Side-chain swaps in a minibinder against a Bacteroidales peptidase M15A domain protein

The target is a peptidase M15A C-terminal domain-containing protein from Bacteroidales.

Target sequence: MISKNFKYAEFSASATASARGINNEIPENVKPAVRALVLNLLQPLCDHTGWSDLITSGYRSKELNRAVGGVDTSQHCRGEAADNKFYRKVNGVTRYIVPIEVIRTLLASGLDFDQAIVYPSFVHLSYTVVRPNRRQVLYNKTYKGERL

Starting binder sequence: RRRRLRHYSYEDAMKYAHQFYDRYPREVLGGSRRGLRLFRRHMRRQLGLGISEAAIRHGFATVMFQARDELRNRRYQ

The predicted pose of the binder on its target:
């Protein structure tokens, strides 16, 4: 358990790790970074908006990161990042929040973040405690929509 | 608001959801109604009648989006 809406297992879960037998347990020395990401960014954003958050990728061991084609310097490997699909229930129906609207809302919230990277269907969000957060808004090369 | 899984840990539910993906990758990646129907049958076989429909739908969406996220990264490396 990290917070009321987030637990460590959500940040280690991976379809690729399961299929390939890759161990993706979060090391004890990485858990503080995952905790900081949740407590300073993800949980407050959900509290502010009323959104729920589906973590599609959290912590990646170096082996898992290579298997999914991630860059060697990925913040996922340090527990500082998660890929997120935010949603809310409207009359029992799940409605996913469009990634660019997540960014607008994040910027208006005043919450600190290191990187917010817009993908077509999700947002990579990161937070770090080892240096000042950069508040970078970036767009993955496959994203073709509105930019701020 | 995150829905809690009844009777079973998150880890157990995700284990069985990932087993389904390993056996039926197209059905998961497609996110179809047929895929969800097969997933529901699988999850109820593995976890019994205690798993709710809401937990089943959430689990299917979760594994689908995890798989799509991970596959996308490989395509662009």

All structures and outcomes here come from computed predictions, not from measurements of binding.

The first design makes the binder swaps His58Phe + Glu70Asn, both in helix 4. His58 only grazes target Tyr87, while Glu70 hydrogen bonds to the target's Ser14 to Thr16 stretch and rests against its Val68. The pair is predicted to be very damaging, and no reliable bound structure emerges. Asparagine may be too short to reach those partners, although the phenylalanine could also be responsible.

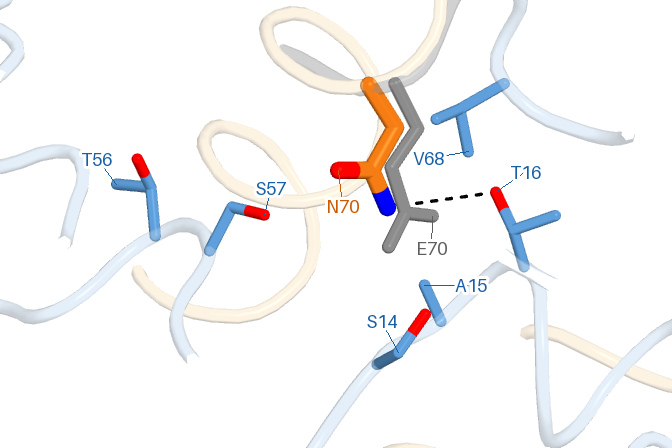
Glu70Asn near target Ser14, Thr16 and Val68, with the old side chain gray, the new one orange and target residues blue. Only one of the repeated predictions is pictured each time, with dashes for its possible hydrogen bonds; the description keeps to bonds found in a majority of the models.

Again from the starting binder comes Arg2Ala + Ala67Thr. Arg2, in the N-terminal loop, forms a salt bridge with target Glu10, touches target Phe6 and hydrogen bonds to the target backbone at Asn5 and Asp53. Ala67 brushes target Ala15. Predicted binding is much weaker, with no dependable placement of the binder. Alanine cannot make arginine's polar contacts, and threonine might crowd helix 4.

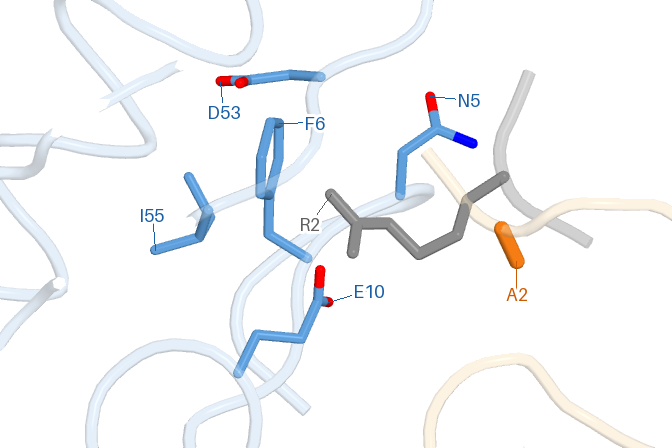
Arg2Ala with target Asn5, Phe6, Glu10 and Asp53.

Asp12Glu + Asp69Thr changes two binder aspartates. Asp12, in helix 1, has no lasting target contact. Asp69, in helix 4, hydrogen bonds to target Thr56 and lies against target Phe122 and Asp83. This design is predicted to bind much better and becomes the reference, the design that later swaps build on and are compared with. Thr69 keeps the hydrogen bond and packing, the binder shifts, and its Tyr76 meets target Tyr119. Relief of charge repulsion with Asp83 is the likeliest reason, though neither swap is tested alone.

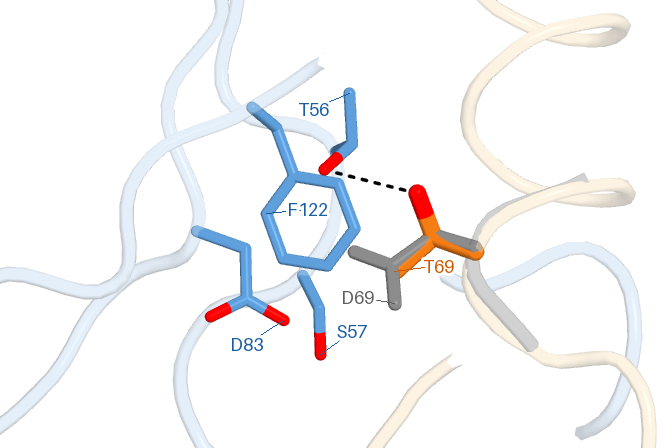
Asp69Thr with target Thr56, Asp83 and Phe122.

Next is Tyr21Glu + Glu70Gln. Binder Tyr21, in helix 1, covers target Ala15, and Glu70 still hydrogen bonds to target Ser14 and Thr16. The combination is predicted to weaken binding sharply, leaving no trustworthy complex to inspect. A carboxylate is plausibly a poor cover for alanine's methyl group, but its effect cannot be separated from the glutamine's.

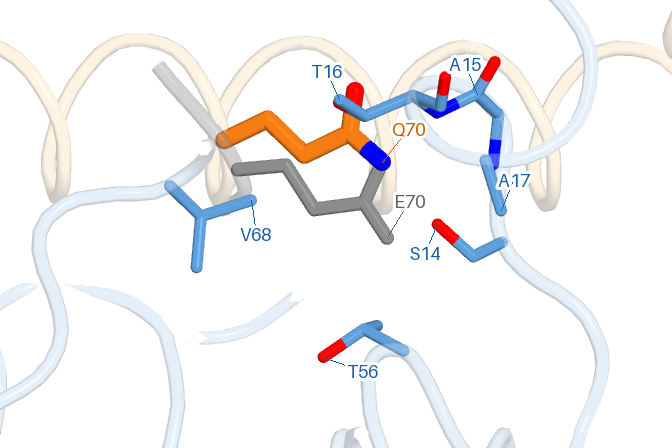
Glu70Gln laid onto the reference pose, near target Ser14, Thr16 and Val68.

Phe65Tyr + Glu70Gly alters the same glutamate along with the helix 4 ring that lies against target Lys85 and Tyr96. The design is predicted to bind far worse, and its position on the target is uncertain. Glycine offers no side-chain hydrogen bonds and tends to destabilize helices, while the tyrosine hydroxyl may be hard to accommodate.

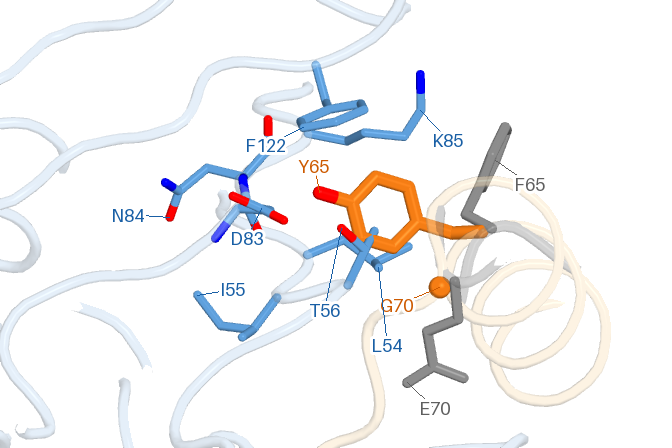
Phe65Tyr + Glu70Gly laid onto the reference pose, near target Leu54, Thr56, Asp83 and Lys85.

In Asp22Leu + Arg75Lys, both binder residues are peripheral: Asp22 skims target Ala19, and Arg75 skims target Asn140. The swaps are predicted to be tolerated, with about the same binding, and are not carried forward. Leu22 settles against Ala19 and binder His18 gains a hydrogen bond to target Ser18, but Lys75 has no stable partner and binder Tyr76 leaves target Tyr119. These small changes may cancel.

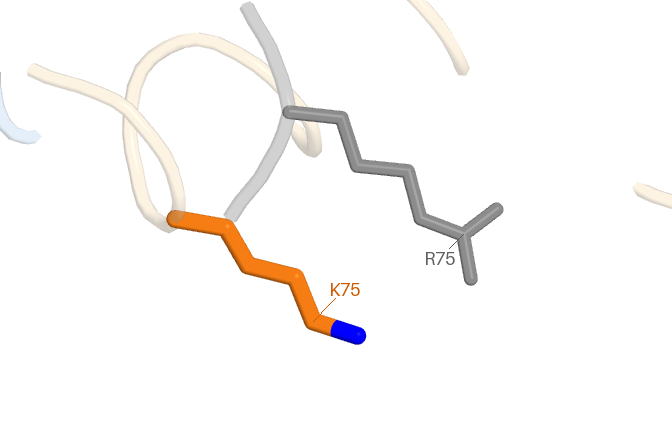
Arg75Lys with the old binder laid onto the new pose and no target residue close enough to draw.

Glu11Lys + His58Phe follows. In the reference, binder Glu11 sits against target Ala9, and His58 against target Leu54 and Tyr87. A large loss of binding is predicted, without a credible docked structure. Lysine might be repelled by nearby target Lys7, but His58Phe also appeared in an earlier damaging pair and is just as suspect.

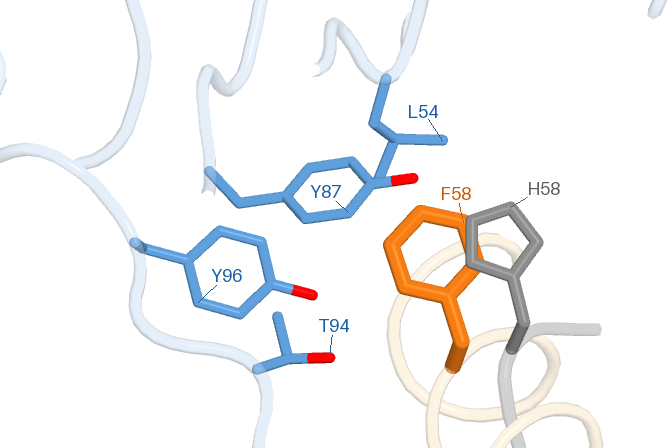
His58Phe with target Leu54, Tyr87 and Tyr96.

Val63Met + Thr69Val stays within helix 4. Val63 lightly contacts target Ala15, and Thr69 hydrogen bonds to target Thr56 beside target Asp83 and Phe122. This is predicted to be highly damaging, and no clear binding mode remains. Valine has threonine's shape without its hydroxyl, which suggests that the hydrogen bond matters, although methionine's extra length could also interfere.

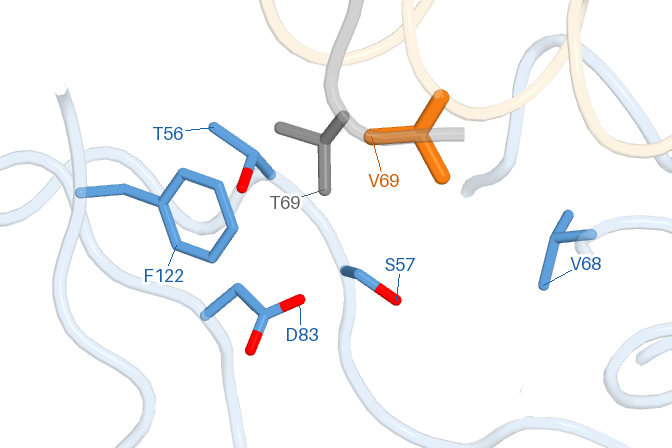
Thr69Val laid onto the reference pose, near target Thr56, Asp83 and Phe122.

His58Phe + Thr62Ile replaces binder residues that both touch target Leu54, with His58 also reaching target Tyr87. The design is predicted to bind much worse. Phe58 keeps Tyr87 but loses Leu54, Ile62 stays on Leu54, and binder Tyr76 trades target Tyr119 for Lys141. These modest changes do not explain so large a drop, but extra hydrophobicity does not appear to help this patch.

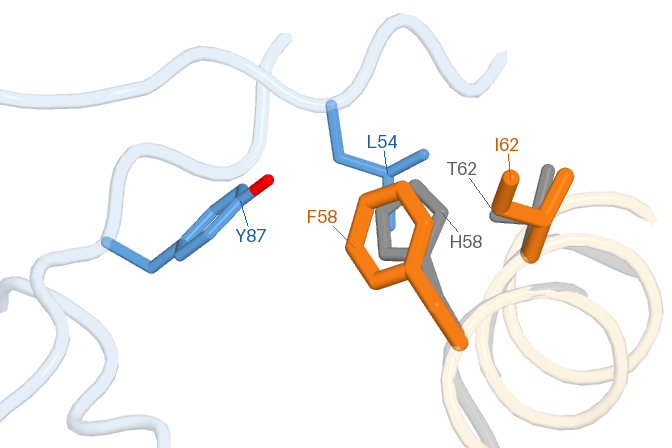
His58Phe + Thr62Ile with target Leu54 and Tyr87.

With Tyr21Leu + Thr62Val, aliphatic side chains replace the binder's ring on target Ala15 and its threonine on target Leu54. Binding is predicted to weaken greatly, and the complex cannot be modelled with confidence. Leucine may cover Ala15 less well than a flat ring, or the Thr62 hydroxyl may matter in a way the contacts do not show.

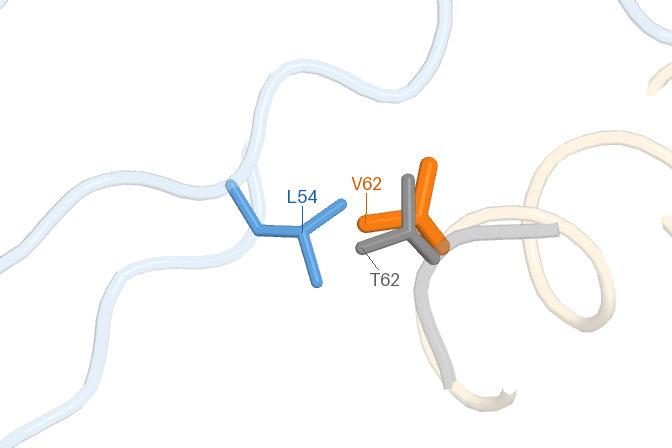
Thr62Val laid onto the reference pose, beside target Leu54.

Thr62Leu + Arg75Leu changes the binder's contact with target Leu54 and its glancing one with target Asn140. The pair is predicted to be strongly damaging. Leu62 still touches Leu54 and Leu75 finds no regular partner, but the binder shifts. Its Tyr76 loses target Tyr119, while its Arg74 gains packing and a backbone hydrogen bond with target Val68 and approaches the like charge of target Arg20. The shift may be costly, and a dependence on Thr62 would fit all three replacements there.

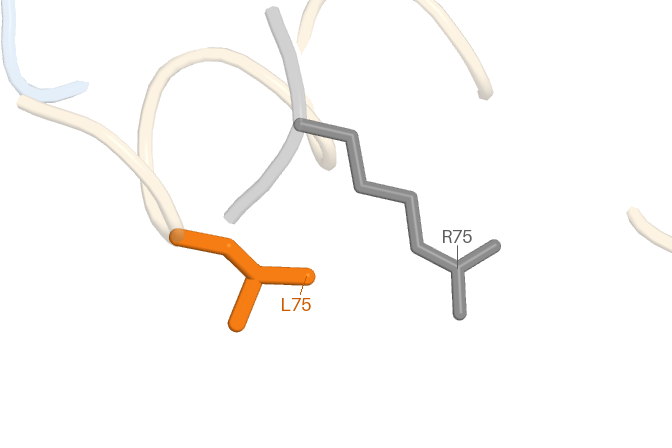
Arg75Leu with the old binder laid onto the new pose and no target residue within drawing range.

Glu11Gln + Glu70Gln turns two binder acids into amides. Glu11 lies against target Ala9, and Glu70 bonds to target Ser14 and Thr16. Much worse binding is predicted, with no reliable arrangement of the two chains. Glu11 may need its charge to complement target Lys7, or losing both acids may be too much for an already arginine-rich binder.

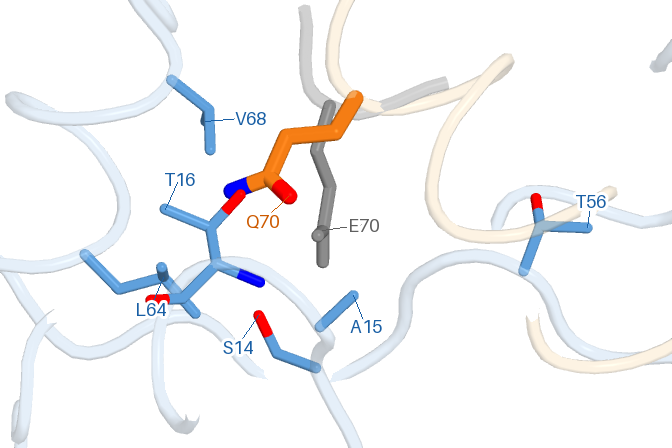
Glu70Gln laid onto the reference pose, near target Ser14, Thr16, Leu64 and Val68.

Tyr10Asp + Tyr21Leu replaces two rings on helix 1. Tyr10 spreads over target Lys7, Ala9 and Glu10, and Tyr21 over target Ala15. The design is predicted to bind far worse and has no well-defined position on the target. Lost aromatic packing is a plausible cause, and Asp10 would also bring a negative charge close to target Glu10.

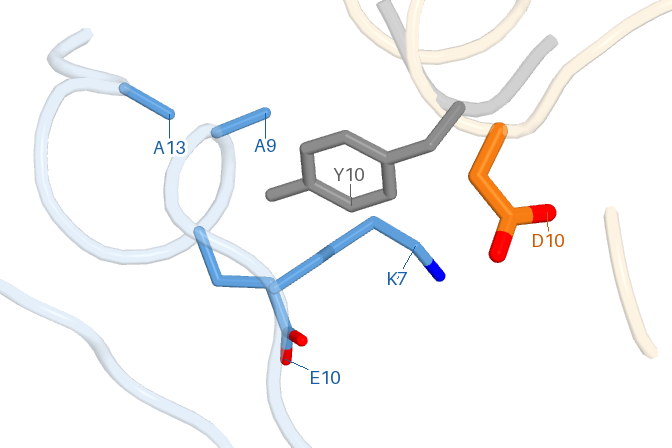
Tyr10Asp laid onto the reference pose, near target Lys7, Ala9 and Glu10.

In Ala13Ile + Arg72Asp, binder Ala13 has no persistent target contact, while Arg72 in helix 4 sits near the positive charge of target Arg20. The swaps are predicted to be advantageous, and both enter the reference. Neither new residue holds a target contact. Elsewhere, binder Tyr10 gains target Ala13 and binder Phe65 gains target Leu54, while binder Tyr76 loses target Tyr119. Reduced repulsion may contribute, though binder Arg74 now comes near Arg20, and Ile13 could instead act through the binder's own packing.

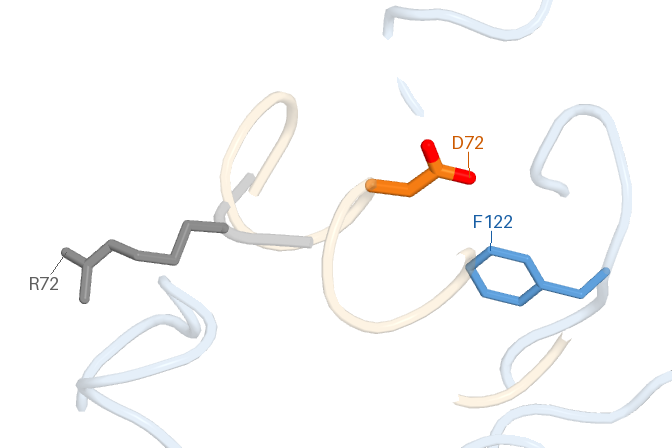
Arg72Asp with the old binder laid onto the new pose, near target Phe122.

His18Gln + Ala67Met comes next. Binder His18, in helix 1, nestles among target Ala13, Ser14, Ala15 and Ser18, and Ala67 just reaches that same Ala15. The design is predicted to weaken binding substantially. Gln18 retains only Ser18, Met67 gains nothing, and binder His58 comes away from target Tyr87. The flat imidazole probably fits this surface better than a flexible amide, although methionine may share the blame.

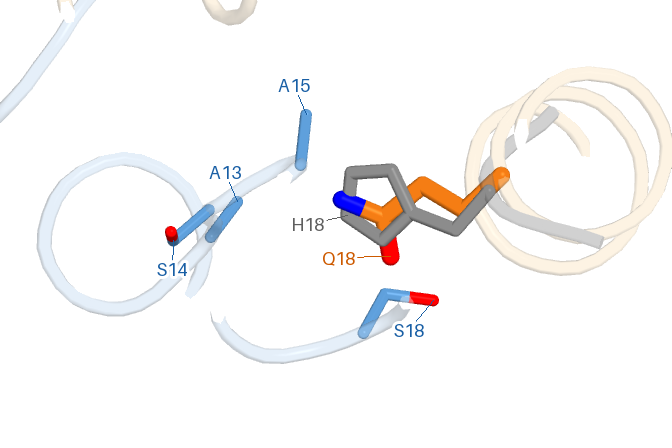
His18Gln with target Ala13, Ser14, Ala15 and Ser18.

Tyr76Ser + Gln77His changes the binder's C-terminus, where Tyr76 leans on target Thr142 and Gln77 hydrogen bonds to the backbone of target Gly69. Predicted binding is essentially unchanged, so the reference stays. Ser76 hydrogen bonds to target Asn140, and His77 preserves the Gly69 bond. This end seems able to exchange packing for a polar contact.

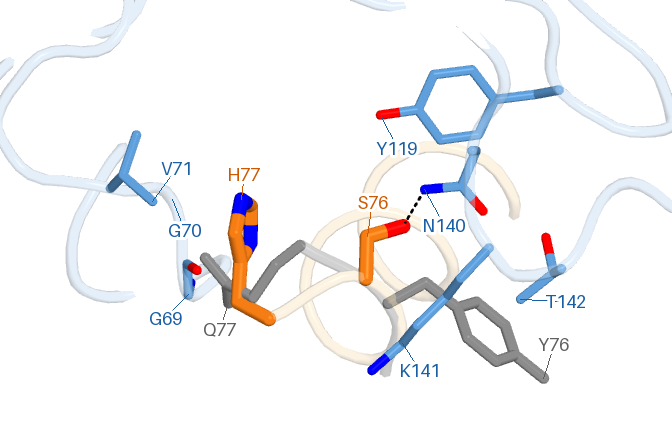
Tyr76Ser + Gln77His with target Gly69, Asn140 and Thr142.

In Asp22Lys + Glu70Gln, binder Asp22 has only marginal contact with target Ala19, while Glu70 bonds to target Ser14 and Thr16 and touches target Val68. This design is predicted to bind better and becomes the reference. Lys22 lies along target Ser18 and Ala19, and binder Tyr21 also reaches Ala19. Gln70 loses the bond to the Thr16 backbone but hydrogen bonds to target Ser14, Thr16 and now Ser57, perhaps because an amide both donates and accepts. Glutamine is therefore workable here. Its earlier losses may reflect the accompanying Tyr21Glu and Glu11Gln swaps, or a background that lacked Ala13Ile + Arg72Asp.

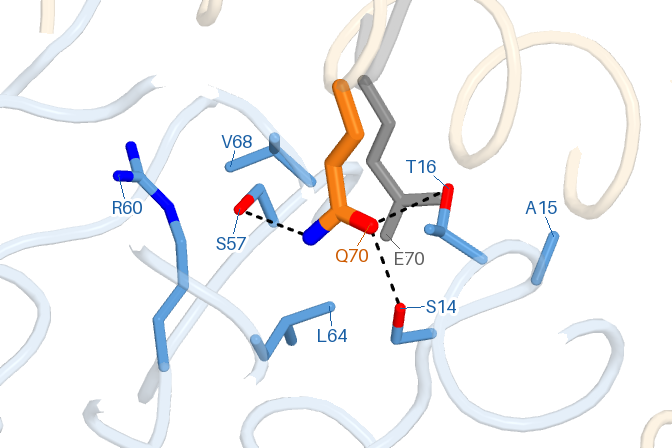
Glu70Gln with target Ser14, Thr16, Ser57 and Val68.

The best design overall carries Asp12Glu + Ala13Ile + Asp22Lys + Asp69Thr + Glu70Gln + Arg72Asp. It is predicted to bind far better than the start, with a confidently modelled interface.

Final binder sequence: RRRRLRHYSYEEIMKYAHQFYKRYPREVLGGSRRGLRLFRRHMRRQLGLGISEAAIRHGFATVMFQARTQLDNRRYQ

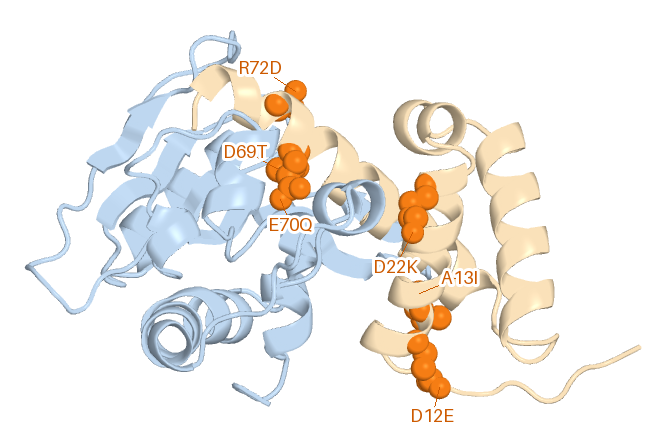
The whole final complex, with the target pale blue, the binder pale orange and side chains that differ from the start as orange spheres.

Against this target, the predictions favor a polar center on binder helix 4. Position 69 does best with a small, neutral hydrogen bonder such as threonine, facing target Thr56 and Asp83. Position 70 suits glutamine or glutamate, long enough to reach target Ser14 and Thr16. Alongside them, the favored designs keep His58, Thr62 and Phe65 near the target strands bearing Leu54, Lys85, Tyr87 and Tyr96. In the final model, binder Gln66, Asn73 and Arg74 add hydrogen bonds to target Ala15, Asp83 and Val68, respectively.

On helix 1, the predictions favor rings at positions 10, 18 and 21 over the target's alanine- and serine-rich surface, together with Glu11, which forms a salt bridge with target Lys7 in the final model. Binder positions 22 and 75 to 77 appear more permissive.

Because every swap came in a pair, these preferences remain inferences. The predictions argue against placing an acid beside target Asp83 or Glu10, and possibly against positive charge near target Arg20. They also disfavor shortening binder residue 70, removing the helix 1 rings, or replacing His58, Thr62 or Thr69 with purely hydrophobic side chains.